# Substitutions in a minibinder designed against MraZ

The target was the bacterial transcriptional regulator MraZ.

Target sequence: MLMLTGEYEHTVDGKGRLFVTNKLRSQIDSEEYGSDFYLVLGANGILCLYPEKCFKKIALAGAPGTAAPDEAVAFERLSFALASKVELDRQGRLLLGDKIRRRARLSDSITLVGARDHIEVWNTEDWEQYLADNLAQYQQQMMQARKSVLQNESRELDL

Starting binder: DLLERELRVQKAGREVAEEALRRRREGETVSELARRYREEHGIESTAEASAIWLQARYELRGLE

The two are predicted to dock like this:
């Protein structure tokens, strides 16, 4: 099971290469998930890196179950057209193609964010502001989740 | 419905970005304009508000 975590600030170099630190790569069992990634344009223009075999599972799951047939076809068409397999070089870098960088409107200052089963590529300025805007609510949600876990344990013990 | 929400976010993000470009000389930020948009349209969801702000940032980069 993938449990990708952490935030890692980097720079996209002049050739469009992105370093994927060992701290992230060591969290991916290459025998189970492969050594390469699929690069996908996500919501709000945020690029996603899925481990190779994880992407295959997601792609085979298909369109959302409530989509109309025509919309399901359009979703599949774009999902595969906008995804590309990218390989790490010997130095642990991925080449971000010129076209996908333009579509994501990516700056050269980026932050990689572990998002459990994929890696997100954020413009660093956007990530820092998103975190600043959402940290307090996250802390409240963590406290509520902890209370729910403790309540469920109490009910189980009372049996 | 997720599709309708995503379309609202895209429209809101574009509107906020276009307003930010028009008001650039007045010093108003995307964050301030996104907050105003949220208040004017009664958007209470923090997740939707963040998505609108992110979309506006993305759209503004395409206008610049």
């Amino acid at each position: 099971m993938l449990m990708l975590t952490g935030e890692y600030e980097h720079t996209v170099d002049g050739k469009g290469r992105l370093f994927v630190t060992n701290k992230l790569r060591s969290q991916i069992d290459s025998e189970e998930y492969g050594s390469d990634f699929y690069l996908v344009l996500g919501a709000n223009g945020i690029l996603c890196l899925y481990p190779e075999k994880c992407f295959k599972k997601i792609a085979l799951a298909g369109a959302p179950g409530t989509a109309a047939p025509d919309e399901a076809v359009a979703f599949e068409r774009l999902s595969f057209a906008l995804a590309s397999k990218v390989e790490l070089d010997r130095q642990g870098r991925l080449l971000l193609g010129d076209k996908i960088r333009r579509r994501a409107r990516l700056s050269d200052s980026i932050t990689l964010v572990g998002a459990r089963d994929h890696i997100e590529v954020w413009n660093t300025e956007d990530w820092e502001q998103y975190l600043a805007d959402n940290l307090a609510q996250y802390q409240q949600q963590m406290m509520q989740a902890r209370k729910s876990v403790l309540q469920n344990e109490s009910r189980e013990l009372d049996l | 419905d997720l599709l309708e929400r995503e379309l609202r976010v895209q429209k809101a993000g574009r509107e906020v970005a276009e307003e930010a470009l028009r008001r650039r000389r007045e010093g108003e930020t995307v964050s301030e304009l996104a907050r105003r948009y949220r208040e004017e349209h009664g958007i209470e969801s923090t997740a939707e508000a963040s998505a609108i702000w992110l979309q506006a940032r993305y759209e503004l980069r395409g206008l610049e």

None of these binders was made or assayed; all structures and binding effects are predictions.

## The target loop around N44 and its surroundings

Trial 1 changed L to P at position 54 and Q to R at position 55, both in the binder's third helix. Predicted binding was stronger, and this design became the current lead. L54 had rested against target N44, W122 and Y130, whereas the compact proline met I46 and W122. R55 replaced a hydrogen bond to target N44 with bonds to the backbone of A43 and N44. A closer fit to this loop may have outweighed the hydrogen bonds lost to target N134 and Q137.

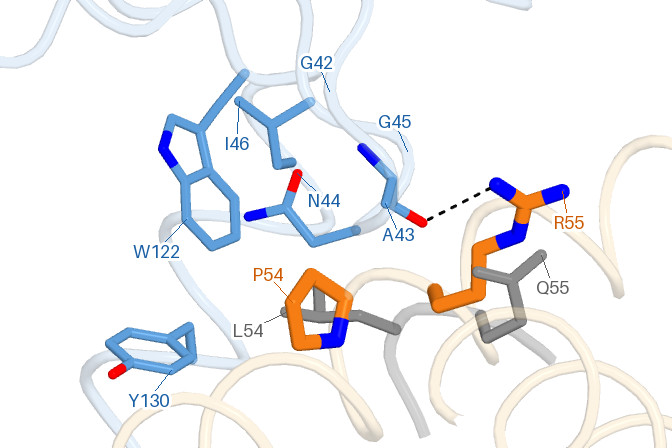
L to P at position 54 and Q to R at position 55 near target A43, N44, I46 and W122, with old side chains gray, new ones orange and target residues blue. Each close-up shows one of several predicted models, with close polar atoms joined by dashes; only those that persist from model to model count as bonds in the text.

Trial 2 introduced E to K at position 6 and G to S at position 62. It ranked worse and was dropped. K6, in the first helix, kept the contact with target A43 and added F75, while S62 gained a hydrogen bond to target R105. These added contacts do not explain the decline.

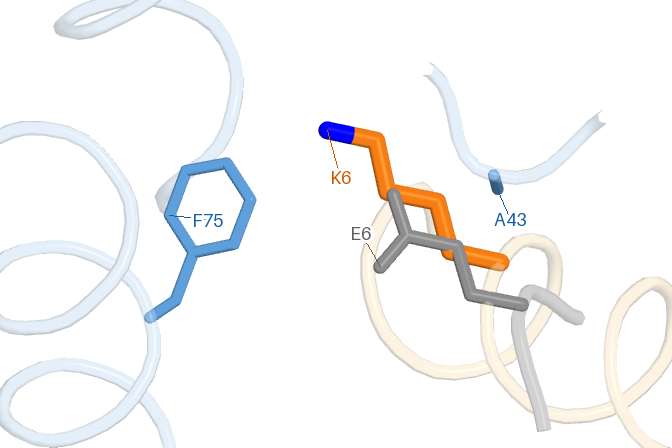
E to K at position 6, beside target A43 and F75.

In trial 3, S to A at position 31 and R to N at position 55 were predicted to weaken binding greatly, so the current lead stayed. The variant could not be placed reliably on the target. Alanine lacks the hydroxyl that bonded the second helix to target D133, and asparagine may be too short to engage the A43 loop as arginine had.

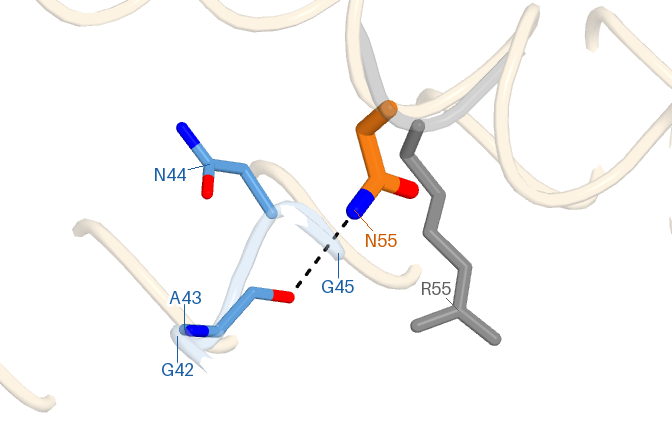
R to N at position 55, beside target A43 and N44.

## The site between target L41 and R105

Trial 4 combined D to R at position 1 with Y to I at position 58. It ranked far worse and was discarded, its binding geometry uncertain. Binder Y58 had nestled against target L41, G45, A104 and R105, hydrogen bonding to R105 and the backbone of R103. Isoleucine probably filled this site poorly, offsetting any relief from removing D1's negative charge near target E71.

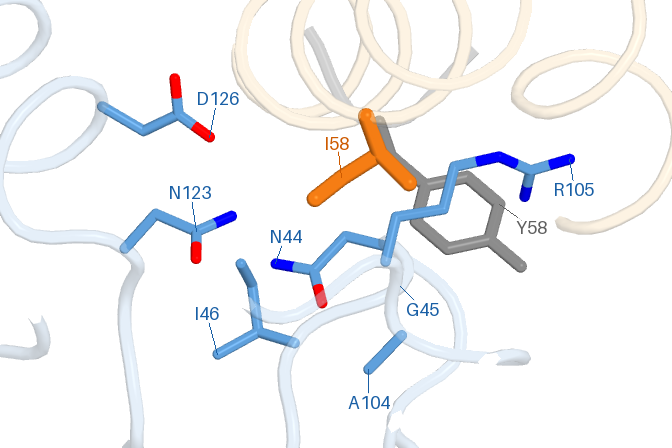
Y to I at position 58, near target G45, A104 and R105.

Trial 5 made Y to F at position 58 and E to A at position 59. Predicted binding was much weaker, and neither was kept. No dependable complex emerged. Because E59 had only grazed target R105, suspicion falls on the missing tyrosine hydroxyl, a likely partner for the R103 backbone.

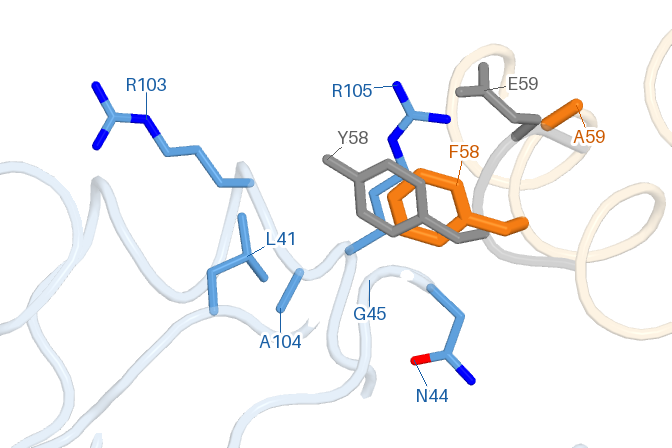
Y to F at position 58 and E to A at position 59, near target R103 and R105.

With R to Q at position 55 and Y to W at position 58, trial 6 was expected to be a far weaker binder and was set aside. Its placement was unresolved. Glutamine had lacked the bond to target A43 in the starting design, and the bulkier tryptophan may have fitted less well beside target G45.

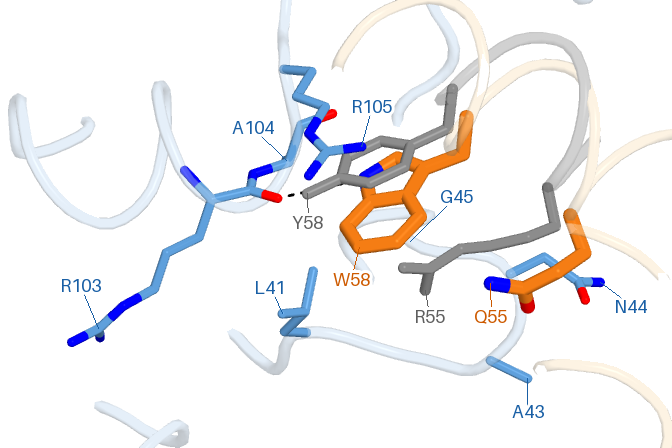
R to Q at position 55 and Y to W at position 58, near target A43, G45 and R105.

Trial 7 paired D to A at position 1 with Y to R at position 58. The modelled interface deteriorated sharply, leaving the current lead in place. No contacts could be trusted, but a flexible cation seems a poor replacement for a ring lying against the positively charged target R105.

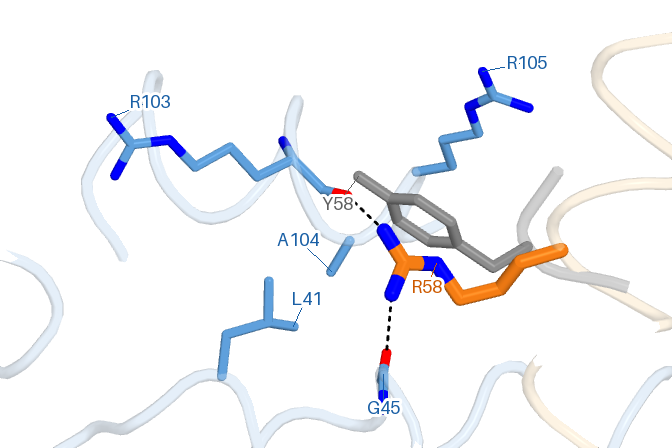
Y to R at position 58, near target L41, R103 and R105.

In trial 8, Y to D at position 58 and R to T at position 61 ranked far worse and were rejected. The binder found no well-defined position. Aspartate offers little nonpolar surface for target L41, and threonine cannot reproduce binder R61's salt bridges to target E125 and D126.

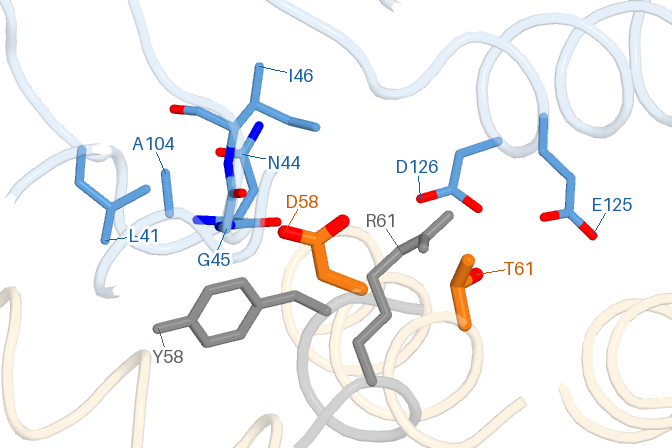
Y to D at position 58 and R to T at position 61, overlaid on the earlier design's pose near target L41, E125 and D126.

Trial 9 changed V to I at position 9 and Y to A at position 58. Predicted binding was again much weaker, and the current lead stood. The arrangement of the complex was doubtful. Binder V9 had only brushed target A43 and N44, so removing the ring was the likelier cause.

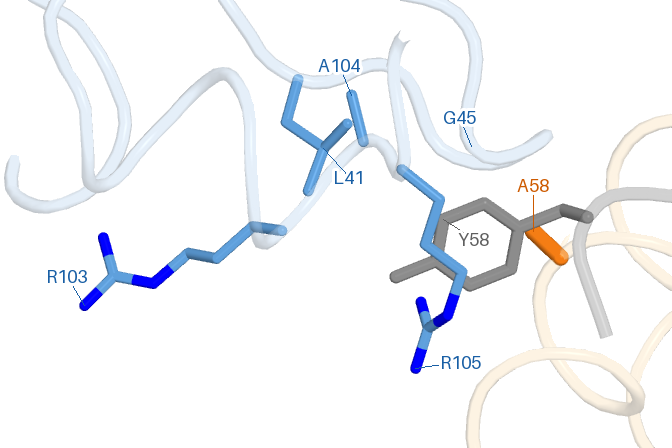
Y to A at position 58, near target L41, G45 and A104.

## Target N44 and the helix from E125 to D133

Trial 10 introduced A to N at position 51 and W to F at position 53. The modelled interface improved, making this the current lead. N51 added a hydrogen bond to target N44, which alanine had merely touched, and binder V9 also settled against N44. F53 gave up target W122 but retained D126, Q129 and Y130. The amide pairing plausibly helped, though its effect was not isolated.

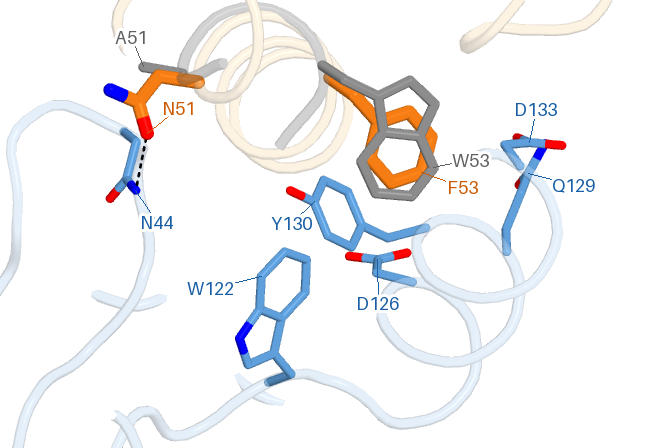
A to N at position 51 and W to F at position 53, near target N44, D126, Q129 and Y130.

In trial 11, R to G at position 57 and R to W at position 61 were predicted to weaken binding severely and were not retained. No credible binding mode remained. Both arginines had formed salt bridges with the target's acidic E125 and D126 patch, which neither replacement can do; glycine may also have loosened the helix.

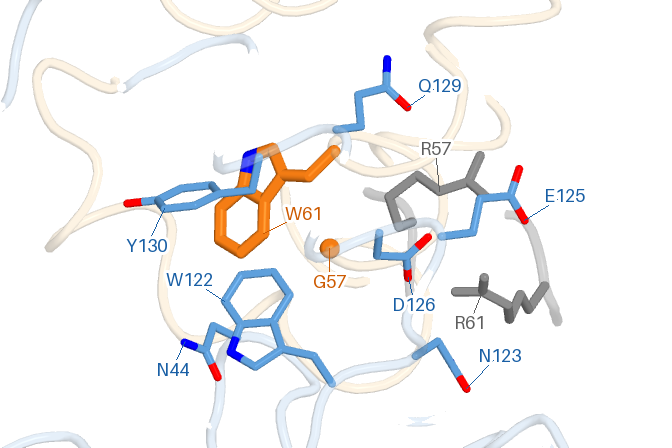
R to G at position 57 and R to W at position 61, overlaid on the earlier design's pose near target E125 and D126.

Trial 12 combined R to K at position 57 with Y to W at position 58. It ranked far worse and was dropped. K57 kept the salt bridge to target D126 and bonded to Q129, but lost E125. W58 preserved both of tyrosine's hydrogen bonds while losing the packing against target R103. Such modest differences only partly explain so large a decline.

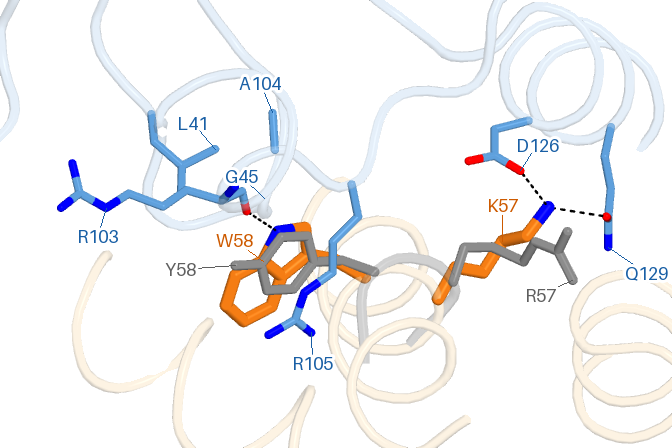
R to K at position 57 and Y to W at position 58, near target R103, R105, D126 and Q129.

With N to S at position 51 and F to M at position 53, trial 13 was expected to be a weaker binder, so the current lead was kept. The shorter serine lost the hydrogen bond to target N44, and methionine touched target Q129 and Y130 but not D126. New contacts elsewhere, including binder S31 with target Q129, apparently did not compensate.

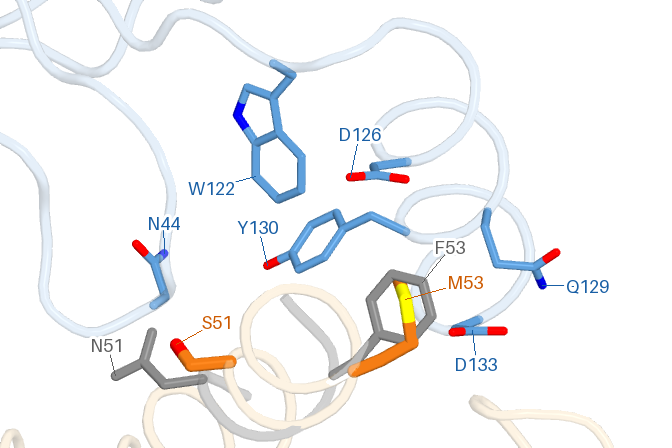
N to S at position 51 and F to M at position 53, near target N44, D126 and Y130.

## The binder's N-terminal region

Trial 14 made D to S at position 1 and V to I at position 16. Predicted binding was stronger, and the variant became the current lead. Neither position had a stable target contact before or after, and binder V9 and S31 lost their packing against target N44 and D133, respectively. The contacts therefore leave the gain unexplained.

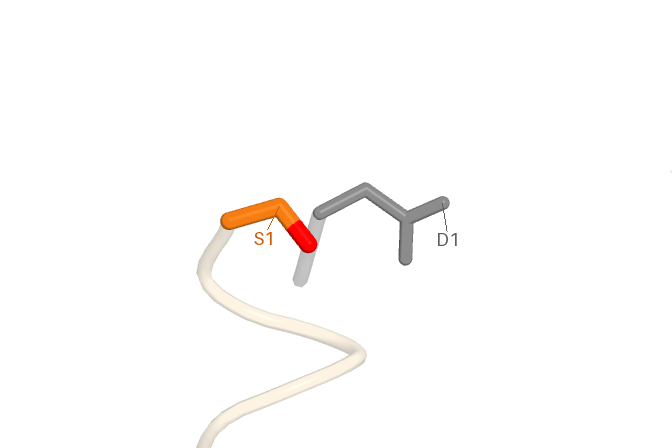
D to S at position 1, with no target residue close enough to be drawn.

## The target's acidic patch

Trial 15 changed F to W at position 53 and R to E at position 57. The modelled interface deteriorated greatly, and both were discarded. The binder's position became uncertain. Tryptophan had been accommodated earlier, which points to the charge reversal: glutamate would be expected to repel target E125 and D126.

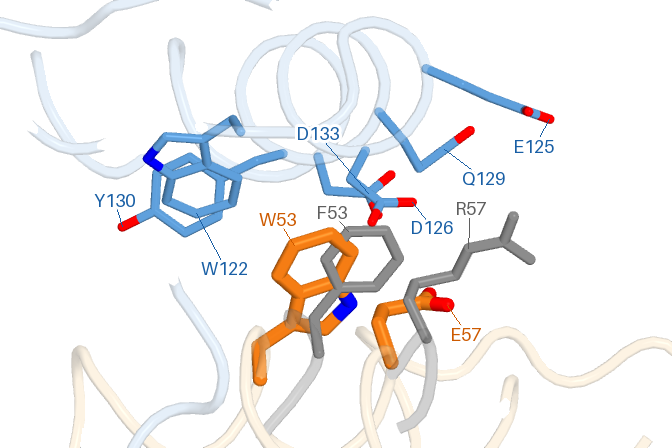
F to W at position 53 and R to E at position 57, near target E125, D126 and Y130.

Trial 16 introduced S to N at position 31 and R to K at position 61. It ranked far worse and was not adopted. N31 touched target D133 without serine's hydrogen bond. K61 retained target R105 and D126 but lost N123 and E125, perhaps because lysine spans fewer partners than arginine's broad guanidinium group. A new salt bridge from binder R35 to target D133 did not rescue the design.

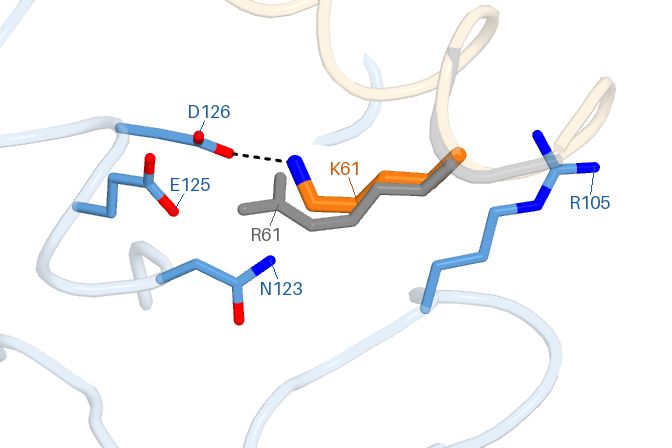
R to K at position 61, near target R105, N123, E125 and D126.

## The resulting interface

The best design overall came from trial 14 and also carried the substitutions of trials 1 and 10. It ranked far better than the start, with a confidently predicted interface.

Final binder: SLLERELRVQKAGREIAEEALRRRREGETVSELARRYREEHGIESTAEASNIFPRARYELRGLE

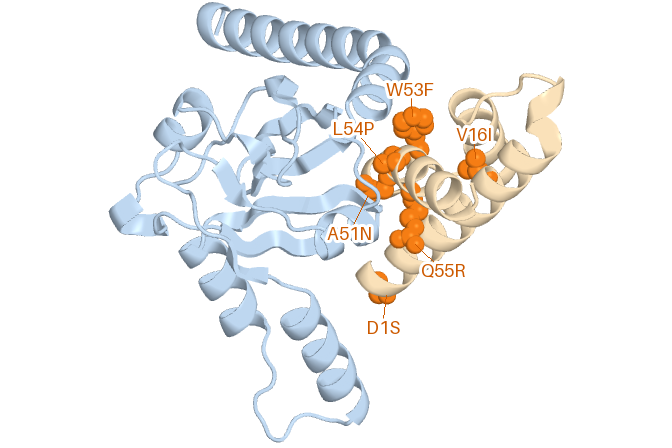
The final complex, with the target pale blue, the binder pale orange and side chains that differ from the start as orange spheres.

Because substitutions came in pairs, preferences at single positions are inferences. The predictions favor a binder whose third helix carries most of the interface, with tyrosine at position 58 against target L41, G45 and R103 to R105, and arginines at 57 and 61 spanning target E125 and D126. They also favor N51 and R55 hydrogen bonding to the target's A43 and N44 loop, a compact P54 against target I46 and W122, and an aromatic F53 against target Y130. From the second helix, a small hydroxyl side chain at 31 suits target D133.

The predictions argue against replacing binder Y58, even with another aromatic, against exchanging R57 or R61, even for lysine, and against placing negative charge opposite the target's acidic patch.